Mutations in an antibody Fv modelled against a YbjN domain-containing protein

The starting design is an antibody Fv that sits across the strands of its target, a YbjN domain-containing protein from Actinomycetota, and reaches the neighbouring loops and a helix. All structures and binding effects here are predicted by computation, with nothing measured experimentally.

Target sequence: MIEEAHALIDAHLFGPINDEPAIQHVEYEAELRRWYVRFGCDGRDAATIYFDLHQRTLRHELYFLPAPEDQARKAELAIWVLQRNHDLYGTRFSMGPEGDIYLTGRLALEHLTVGELDRIIGVLYEVVERWFGAAVKIAYGPRT

Starting design: VH: QITLKESGPTLVKPTQTLTLTCTFSGFSLADSEYIVSWIRQPPGKALEWLASIVDEDRKIYNPSLKSRLTVTKDTSKNQVVLTMTNMDPVDTATYYCARRHMSHLDYWGQGTLVTVSS VL: DIQMTQSPSSLSTSVGDRVTITCRASQDIWILLAWYQQKPGKAPKLLIYDADILRSGVASRFSGSGSGTDFTFTISSLQPEDVATYFCQQSKKAPFTFGQGTKLEIK

Predicted structure:
Amino acid sequence: MIEEAHALIDAHLFGPINDEPAIQHVEYEAELRRWYVRFGCDGRDAATIYFDLHQRTLRHELYFLPAPEDQARKAELAIWVLQRNHDLYGTRFSMGPEGDIYLTGRLALEHLTVGELDRIIGVLYEVVERWFGAAVKIAYGPRT
Amino acid sequence: QITLKESGPTLVKPTQTLTLTCTFSGFSLADSEYIVSWIRQPPGKALEWLASIVDEDRKIYNPSLKSRLTVTKDTSKNQVVLTMTNMDPVDTATYYCARRHMSHLDYWGQGTLVTVSS
Amino acid sequence: DIQMTQSPSSLSTSVGDRVTITCRASQDIWILLAWYQQKPGKAPKLLIYDADILRSGVASRFSGSGSGTDFTFTISSLQPEDVATYFCQQSKKAPFTFGQGTKLEIK
Repeated sequence: MIEEAHALIDAHLFGPINDEPAIQHVEYEAELRRWYVRFGCDGRDAATIYFDLHQRTLRHELYFLPAPEDQARKAELAIWVLQRNHDLYGTRFSMGPEGDIYLTGRLALEHLTVGELDRIIGVLYEVVERWFGAAVKIAYGPRT
Repeated sequence: QITLKESGPTLVKPTQTLTLTCTFSGFSLADSEYIVSWIRQPPGKALEWLASIVDEDRKIYNPSLKSRLTVTKDTSKNQVVLTMTNMDPVDTATYYCARRHMSHLDYWGQGTLVTVSS
Repeated sequence: DIQMTQSPSSLSTSVGDRVTITCRASQDIWILLAWYQQKPGKAPKLLIYDADILRSGVASRFSGSGSGTDFTFTISSLQPEDVATYFCQQSKKAPFTFGQGTKLEIK
């Protein structure tokens, strides 16, 4: 199962995904069975997806936005991302212990397909493209 | 608030086995994908990565020390344990546990100085 | 093993000056490099990861750049509280090696 998953992920990320115009770089770290997928997007220079292959799951993570220092802004941002989660499929916004905002999710290896990899990468790209600017405004925008 | 704290002996005789415990507060190891790492720093010298643990199936050891190191995770106690055999005076160092998130060590314990001396 | 070579090994400069520290990897590590600050008697503190991403809560005068084998850490305007030793670490391949450090002092 894990060996078959490894082969599927590696072939797809370094092949078709690496050929996509938005994808800048694909990288693999063998000791942790971790892939990195870096893509360019409007509103920020780039974003990186991390795929961690575990015994029974494939976990993904993308660092979305640093926490603002202001507690009122942090609370406003937290509510806003929870509201966005209502309509997300296959990923979700999450808050790390430091307060930073991430997009994370897990997929059982028995359900892993190239189509599921494409969907995960696609939704992460779309969320960053669509929502990063709004999130920046909430966290760091001018107060009026 | 996440904190890590190293505990164990501060003085060890040559050839003895060192056992250090890293205890997490403010977070559950049972519910996390976090990687816990052990790092040491001899007085006045560079940091040296020793080992990392994700789970019982995924442990990574510094190849130069692999025969001497064991790392385990006890999620019921919220602890990670490092064991290092056959201690020598050159192993005198401050020992840290740290959490690796993605590719970086974002939370560190305060460190514990372990002196190896007759 | 991937060796990380920092330069300079020590640096003494004035408050307000721009500080530049470099880290060179013996092999391509893409962007998998972090910078840590360590004050005497304290644990290291993460400042920058993935070569150029500033950790939340870290002052904006700190920055990082580079990819591949050559990386740069910059303090745009040195402050008294920045007196410390700075380390890079690669996370591409075990052993996850650190640079030897750069001791930063104020004249």

Binder residues are marked HC (heavy chain) or LC (light chain), and numbering is sequential along each chain. In CDR-H3, HC R100 pairs with target E29, HC H101 hydrogen-bonds to target E61, and HC M102 lies against target Y50, E61 and Y63. LC W30 covers adjoining strand residues, while HC R58 and I60 meet the target around L32. Each design is made from, and compared with, the best so far, called the reference.

1. LC W30L is predicted to be damaging. Tryptophan spans target H25, E27, Y36 and R38, whereas leucine reaches only H25, and the salt bridge from LC K92 to target E27 also disappears. This patch probably needs the broad face of the indole ring.

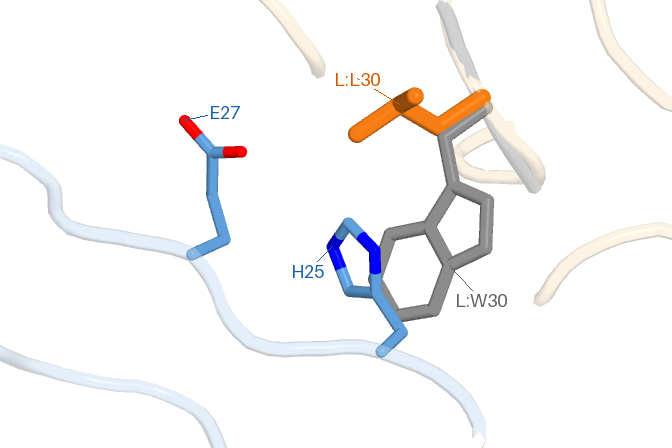
LC W30L near target H25 and E27, with the old binder overlaid on the new pose, the old side chain gray, the new one orange and target residues blue. In every panel, a dashed line is a polar contact in that particular model; the discussion ignores those that don't recur across predictions.

2. HC I60K/R100G with LC W30V is predicted to be severely damaging. The variant cannot be placed reliably, so its contacts are unknown. It gives up the isoleucine beside target E31 and L32, the arginine paired with target E29, and the tryptophan; any of these losses may contribute.

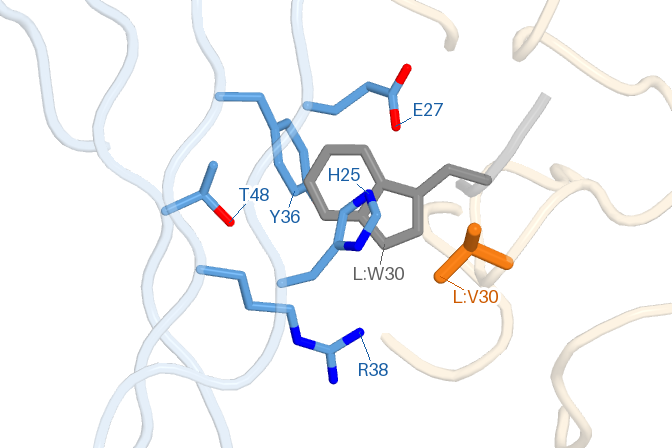
LC W30V with target H25, E27, Y36, R38 and T48.

3. HC Y107E is predicted to be tolerated, with no clear gain, and the reference stands. Tyrosine only grazes target E98, and glutamate finds no lasting partner, suggesting that this position contributes little in the starting design.

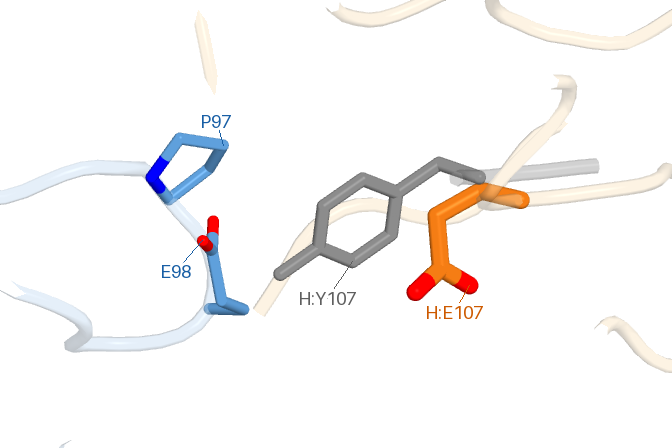
HC Y107E with target P97 and E98.

4. HC D57N with LC L32V/S91A is predicted to be advantageous and becomes the reference. Valine keeps leucine's contact with target Y36, alanine skims target E29 as serine does, and asparagine loses a faint contact with target Q55. Elsewhere, HC H101 settles against target E61. These small differences neither clearly explain the gain nor single out a mutation.

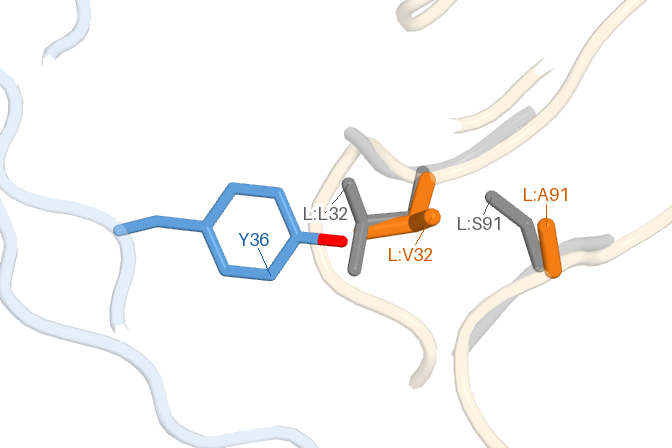
LC L32V/S91A with target Y36.

5. For HC R100S/S103T/Y107T, the effect is predicted to be severely damaging. No dependable pose emerges. In the reference, HC R100 pairs with target E29, HC S103 brushes target R34, Y36 and Y50, and HC Y107 rests on target P97. Losing the arginine, as in design 2, is a plausible cause, though it is not isolated.

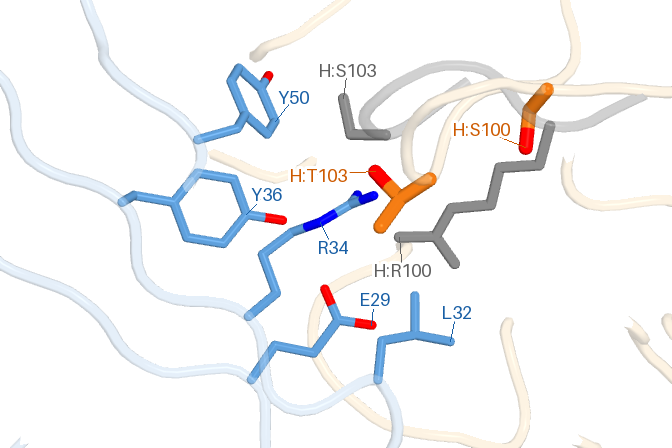
HC R100S/S103T, laid onto the earlier design's pose, with target E29, L32, R34, Y36 and Y50.

6. HC R99I/S103E is predicted to be strongly damaging. Both original residues touch the target only lightly, and neither replacement holds a contact. The pose shifts, breaking the hydrogen bonds from the HC M102 backbone to target R34 and from HC R58 to the target L53 backbone. The original residues may therefore help shape CDR-H3.

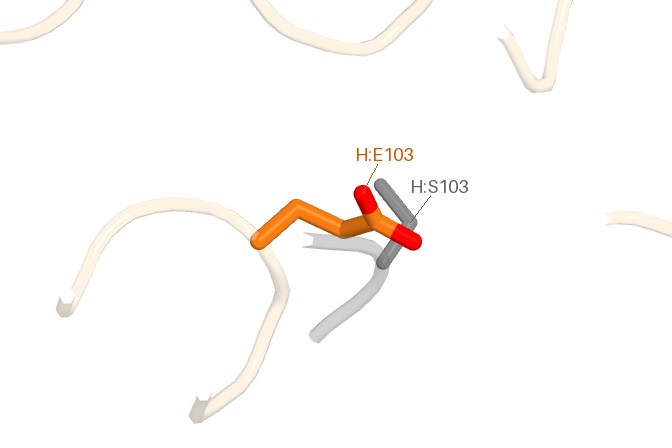
HC S103E, with the old binder overlaid on the new pose and no target residue near enough to draw.

7. Combining HC R58Y/S103F with LC K92T is predicted to be severely damaging, and the binder's placement becomes uncertain. In the reference, HC R58 hydrogen-bonds to the target L53 backbone, while LC K92 pairs with target E27 and bonds to the target Y28 backbone. Removing these long, positive side chains may be costly, and phenylalanine may crowd the space that serine occupies.

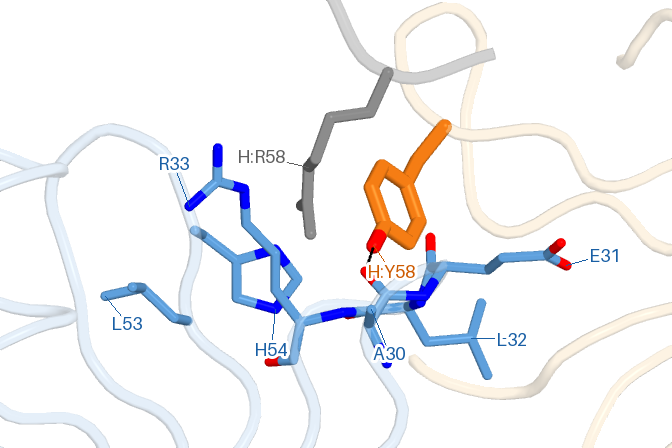
HC R58Y with target A30, E31, L32, R33, L53 and H54.

8. HC N57D with LC F96Y is predicted to be advantageous, and both mutations are carried forward. The restored aspartate regains its slight contact with target Q55. Where phenylalanine merely approaches target E29, tyrosine donates a hydrogen bond. A hydroxyl suits this carboxylate and is the likelier source of the gain, although the mutations are not tested separately.

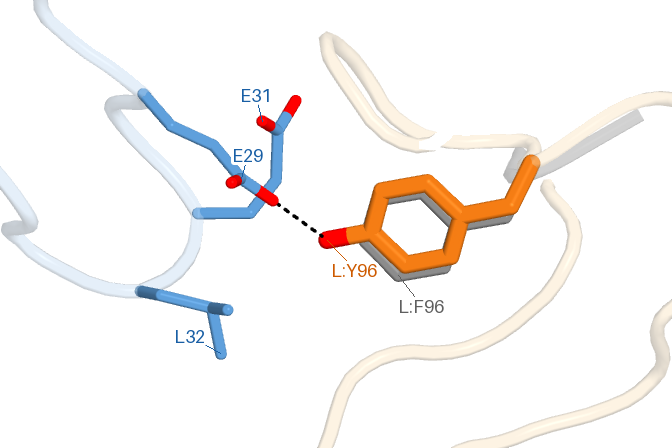
LC F96Y with target E29, E31 and L32.

9. HC H101Y/M102F with LC K92R is predicted to be strongly damaging. HC Y101 lacks histidine's hydrogen bond to target E61, and HC F102 leaves target Y50, E61 and Y102 for Y36. LC R92 keeps the salt bridge to target E27 but loses the bond to the Y28 backbone. The pose shifts and LC D50 releases target Y50, perhaps because the larger rings fit poorly in the original arrangement.

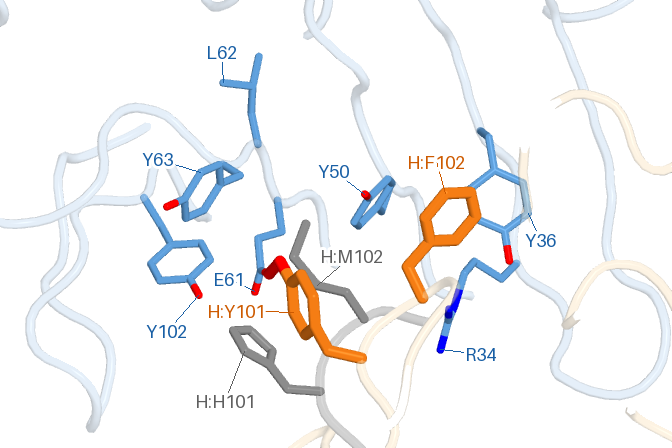
HC H101Y/M102F with target R34, Y36, Y50, E61, Y63 and Y102.

10. Pairing HC H101Y with LC A94G is predicted to be strongly damaging. Tyrosine retains the hydrogen bond to target E61 and the contact with target Y102, but no longer nestles against E61. Glycine gives up most of alanine's contact with target E31, and LC K92 loses its bond to the target Y28 backbone. A looser fit at either mutated site could be responsible.

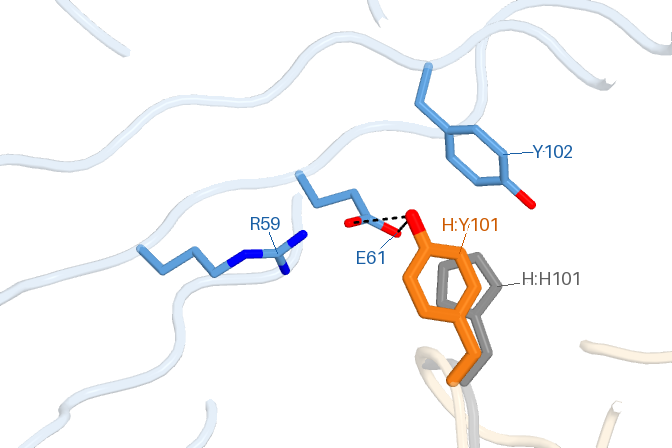
HC H101Y with target R59, E61 and Y102.

11. LC V32I is predicted to be tolerated but neutral, so valine stays. Isoleucine meets target Y36 as valine and leucine do, suggesting that this ring accepts several aliphatic shapes. Added contacts elsewhere, including a salt bridge from HC E33 to target R59, bring no clear benefit.

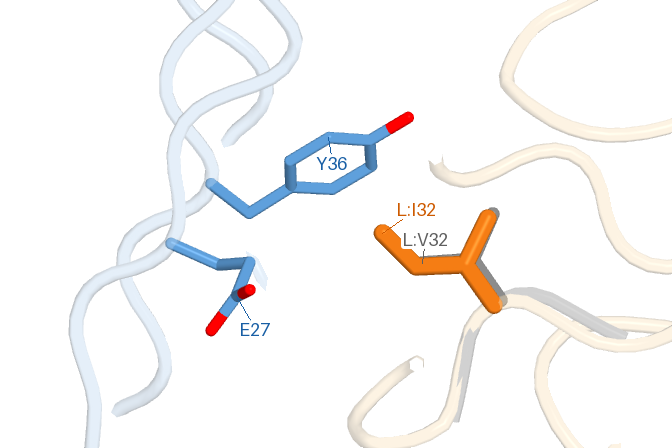
LC V32I with target E27 and Y36.

12. HC D57G/R58K/M102D is predicted to be severely damaging. HC D102 keeps the backbone hydrogen bond to target R34, but replaces methionine's snug contact with target E61 with a nearby negative charge, probably causing repulsion. Lysine trades arginine's bonds to the target backbone at L32 and L53 for bonding at E31, and glycine loses the light touch on target Q55. These changes may add to the cost.

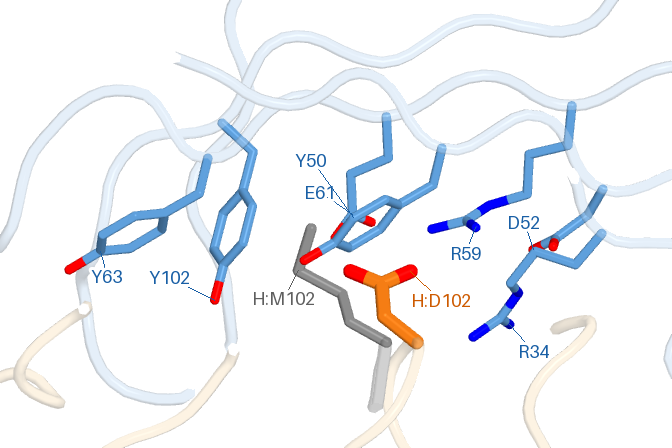
HC M102D with target R34, Y50, D52, R59, E61, Y63 and Y102.

13. HC E33D/M102R is predicted to be tolerated, leaving the reference unchanged. HC D33 keeps the salt bridge to target R106 and exchanges contact with H54 for pairing with R59. HC R102 still lies against target Y50 and E61 and now forms a salt bridge with E61, though it loses target Y102. Arginine's long, flexible chain appears to stand in for methionine.

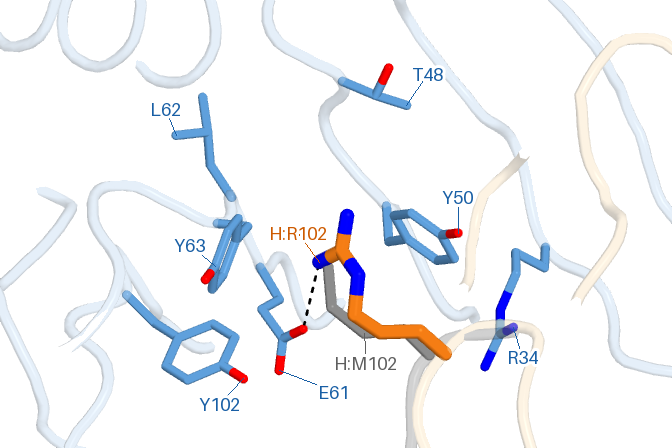
HC M102R with target R34, T48, Y50, E61, L62, Y63 and Y102.

14. On its own, HC E56D is predicted to be advantageous, giving a new reference. Glutamate has no steady partner, whereas the shorter aspartate hydrogen-bonds to target H54. HC E33 lets go of that histidine, and both HC E33 and HC D55 form salt bridges with target R59. Since the charge is unchanged, the gain probably comes from better geometry.

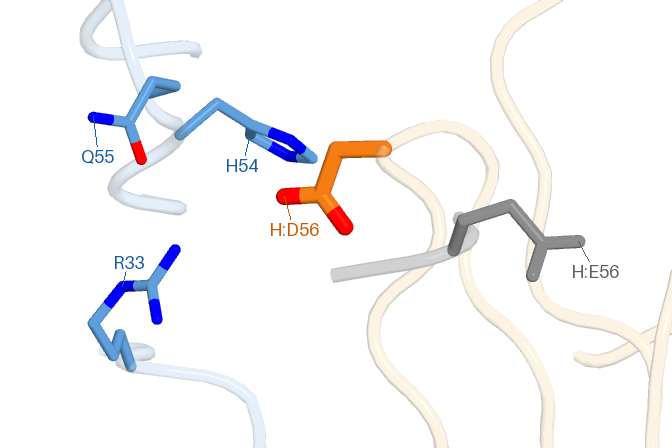
HC E56D with target R33, H54 and Q55, the old binder overlaid on the new pose.

15. HC R58A/R100L with LC D50Y is predicted to be severely damaging. No reliable complex is obtained. The mutations remove side chains that hydrogen-bond to the target L32 backbone, pair with target E29 and hydrogen-bond to target Y50, respectively. The less polar replacements presumably cannot compensate, but their separate effects are unknown.

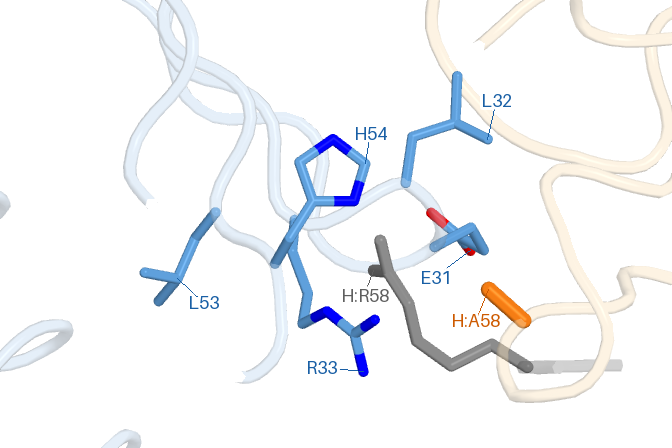
HC R58A with target E31, L32, R33, L53 and H54.

The best overall is design 14, which carries HC E56D and LC L32V/S91A/F96Y, with HC D57 back as it began. It is predicted to be far better than the starting design, and its interface is modelled with confidence.

Final design: VH: QITLKESGPTLVKPTQTLTLTCTFSGFSLADSEYIVSWIRQPPGKALEWLASIVDDDRKIYNPSLKSRLTVTKDTSKNQVVLTMTNMDPVDTATYYCARRHMSHLDYWGQGTLVTVSS VL: DIQMTQSPSSLSTSVGDRVTITCRASQDIWIVLAWYQQKPGKAPKLLIYDADILRSGVASRFSGSGSGTDFTFTISSLQPEDVATYFCQQAKKAPYTFGQGTKLEIK

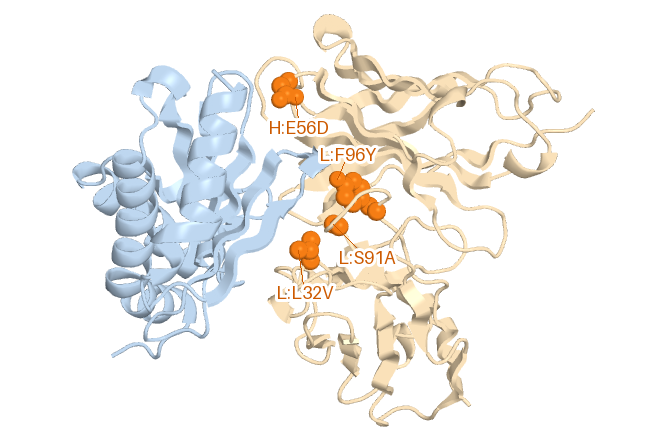
The whole final complex, with the target pale blue, the binder pale orange and side chains that differ from the start as orange spheres.

Against this target, the predictions favor a broad aromatic at LC 30 over target H25, E27, Y36 and R38, and a short acid at HC 56 beside target H54. Single mutations support both choices, and valine or isoleucine serves at LC 32. Evidence from combined mutations is less direct. It favors HC R100 and LC Y96 around target E29, histidine at HC 101 against target E61, and a long, flexible methionine or arginine at HC 102. It also supports keeping HC R58 for hydrogen bonding to the target backbone, LC K92 for target E27, and an acid at HC 33 for target R59 and R106. The predictions disfavor shrinking LC W30, as well as combinations that remove HC R58 or R100, put tyrosine at HC 101, or place an acid or a bulky ring at HC 102 or HC 103.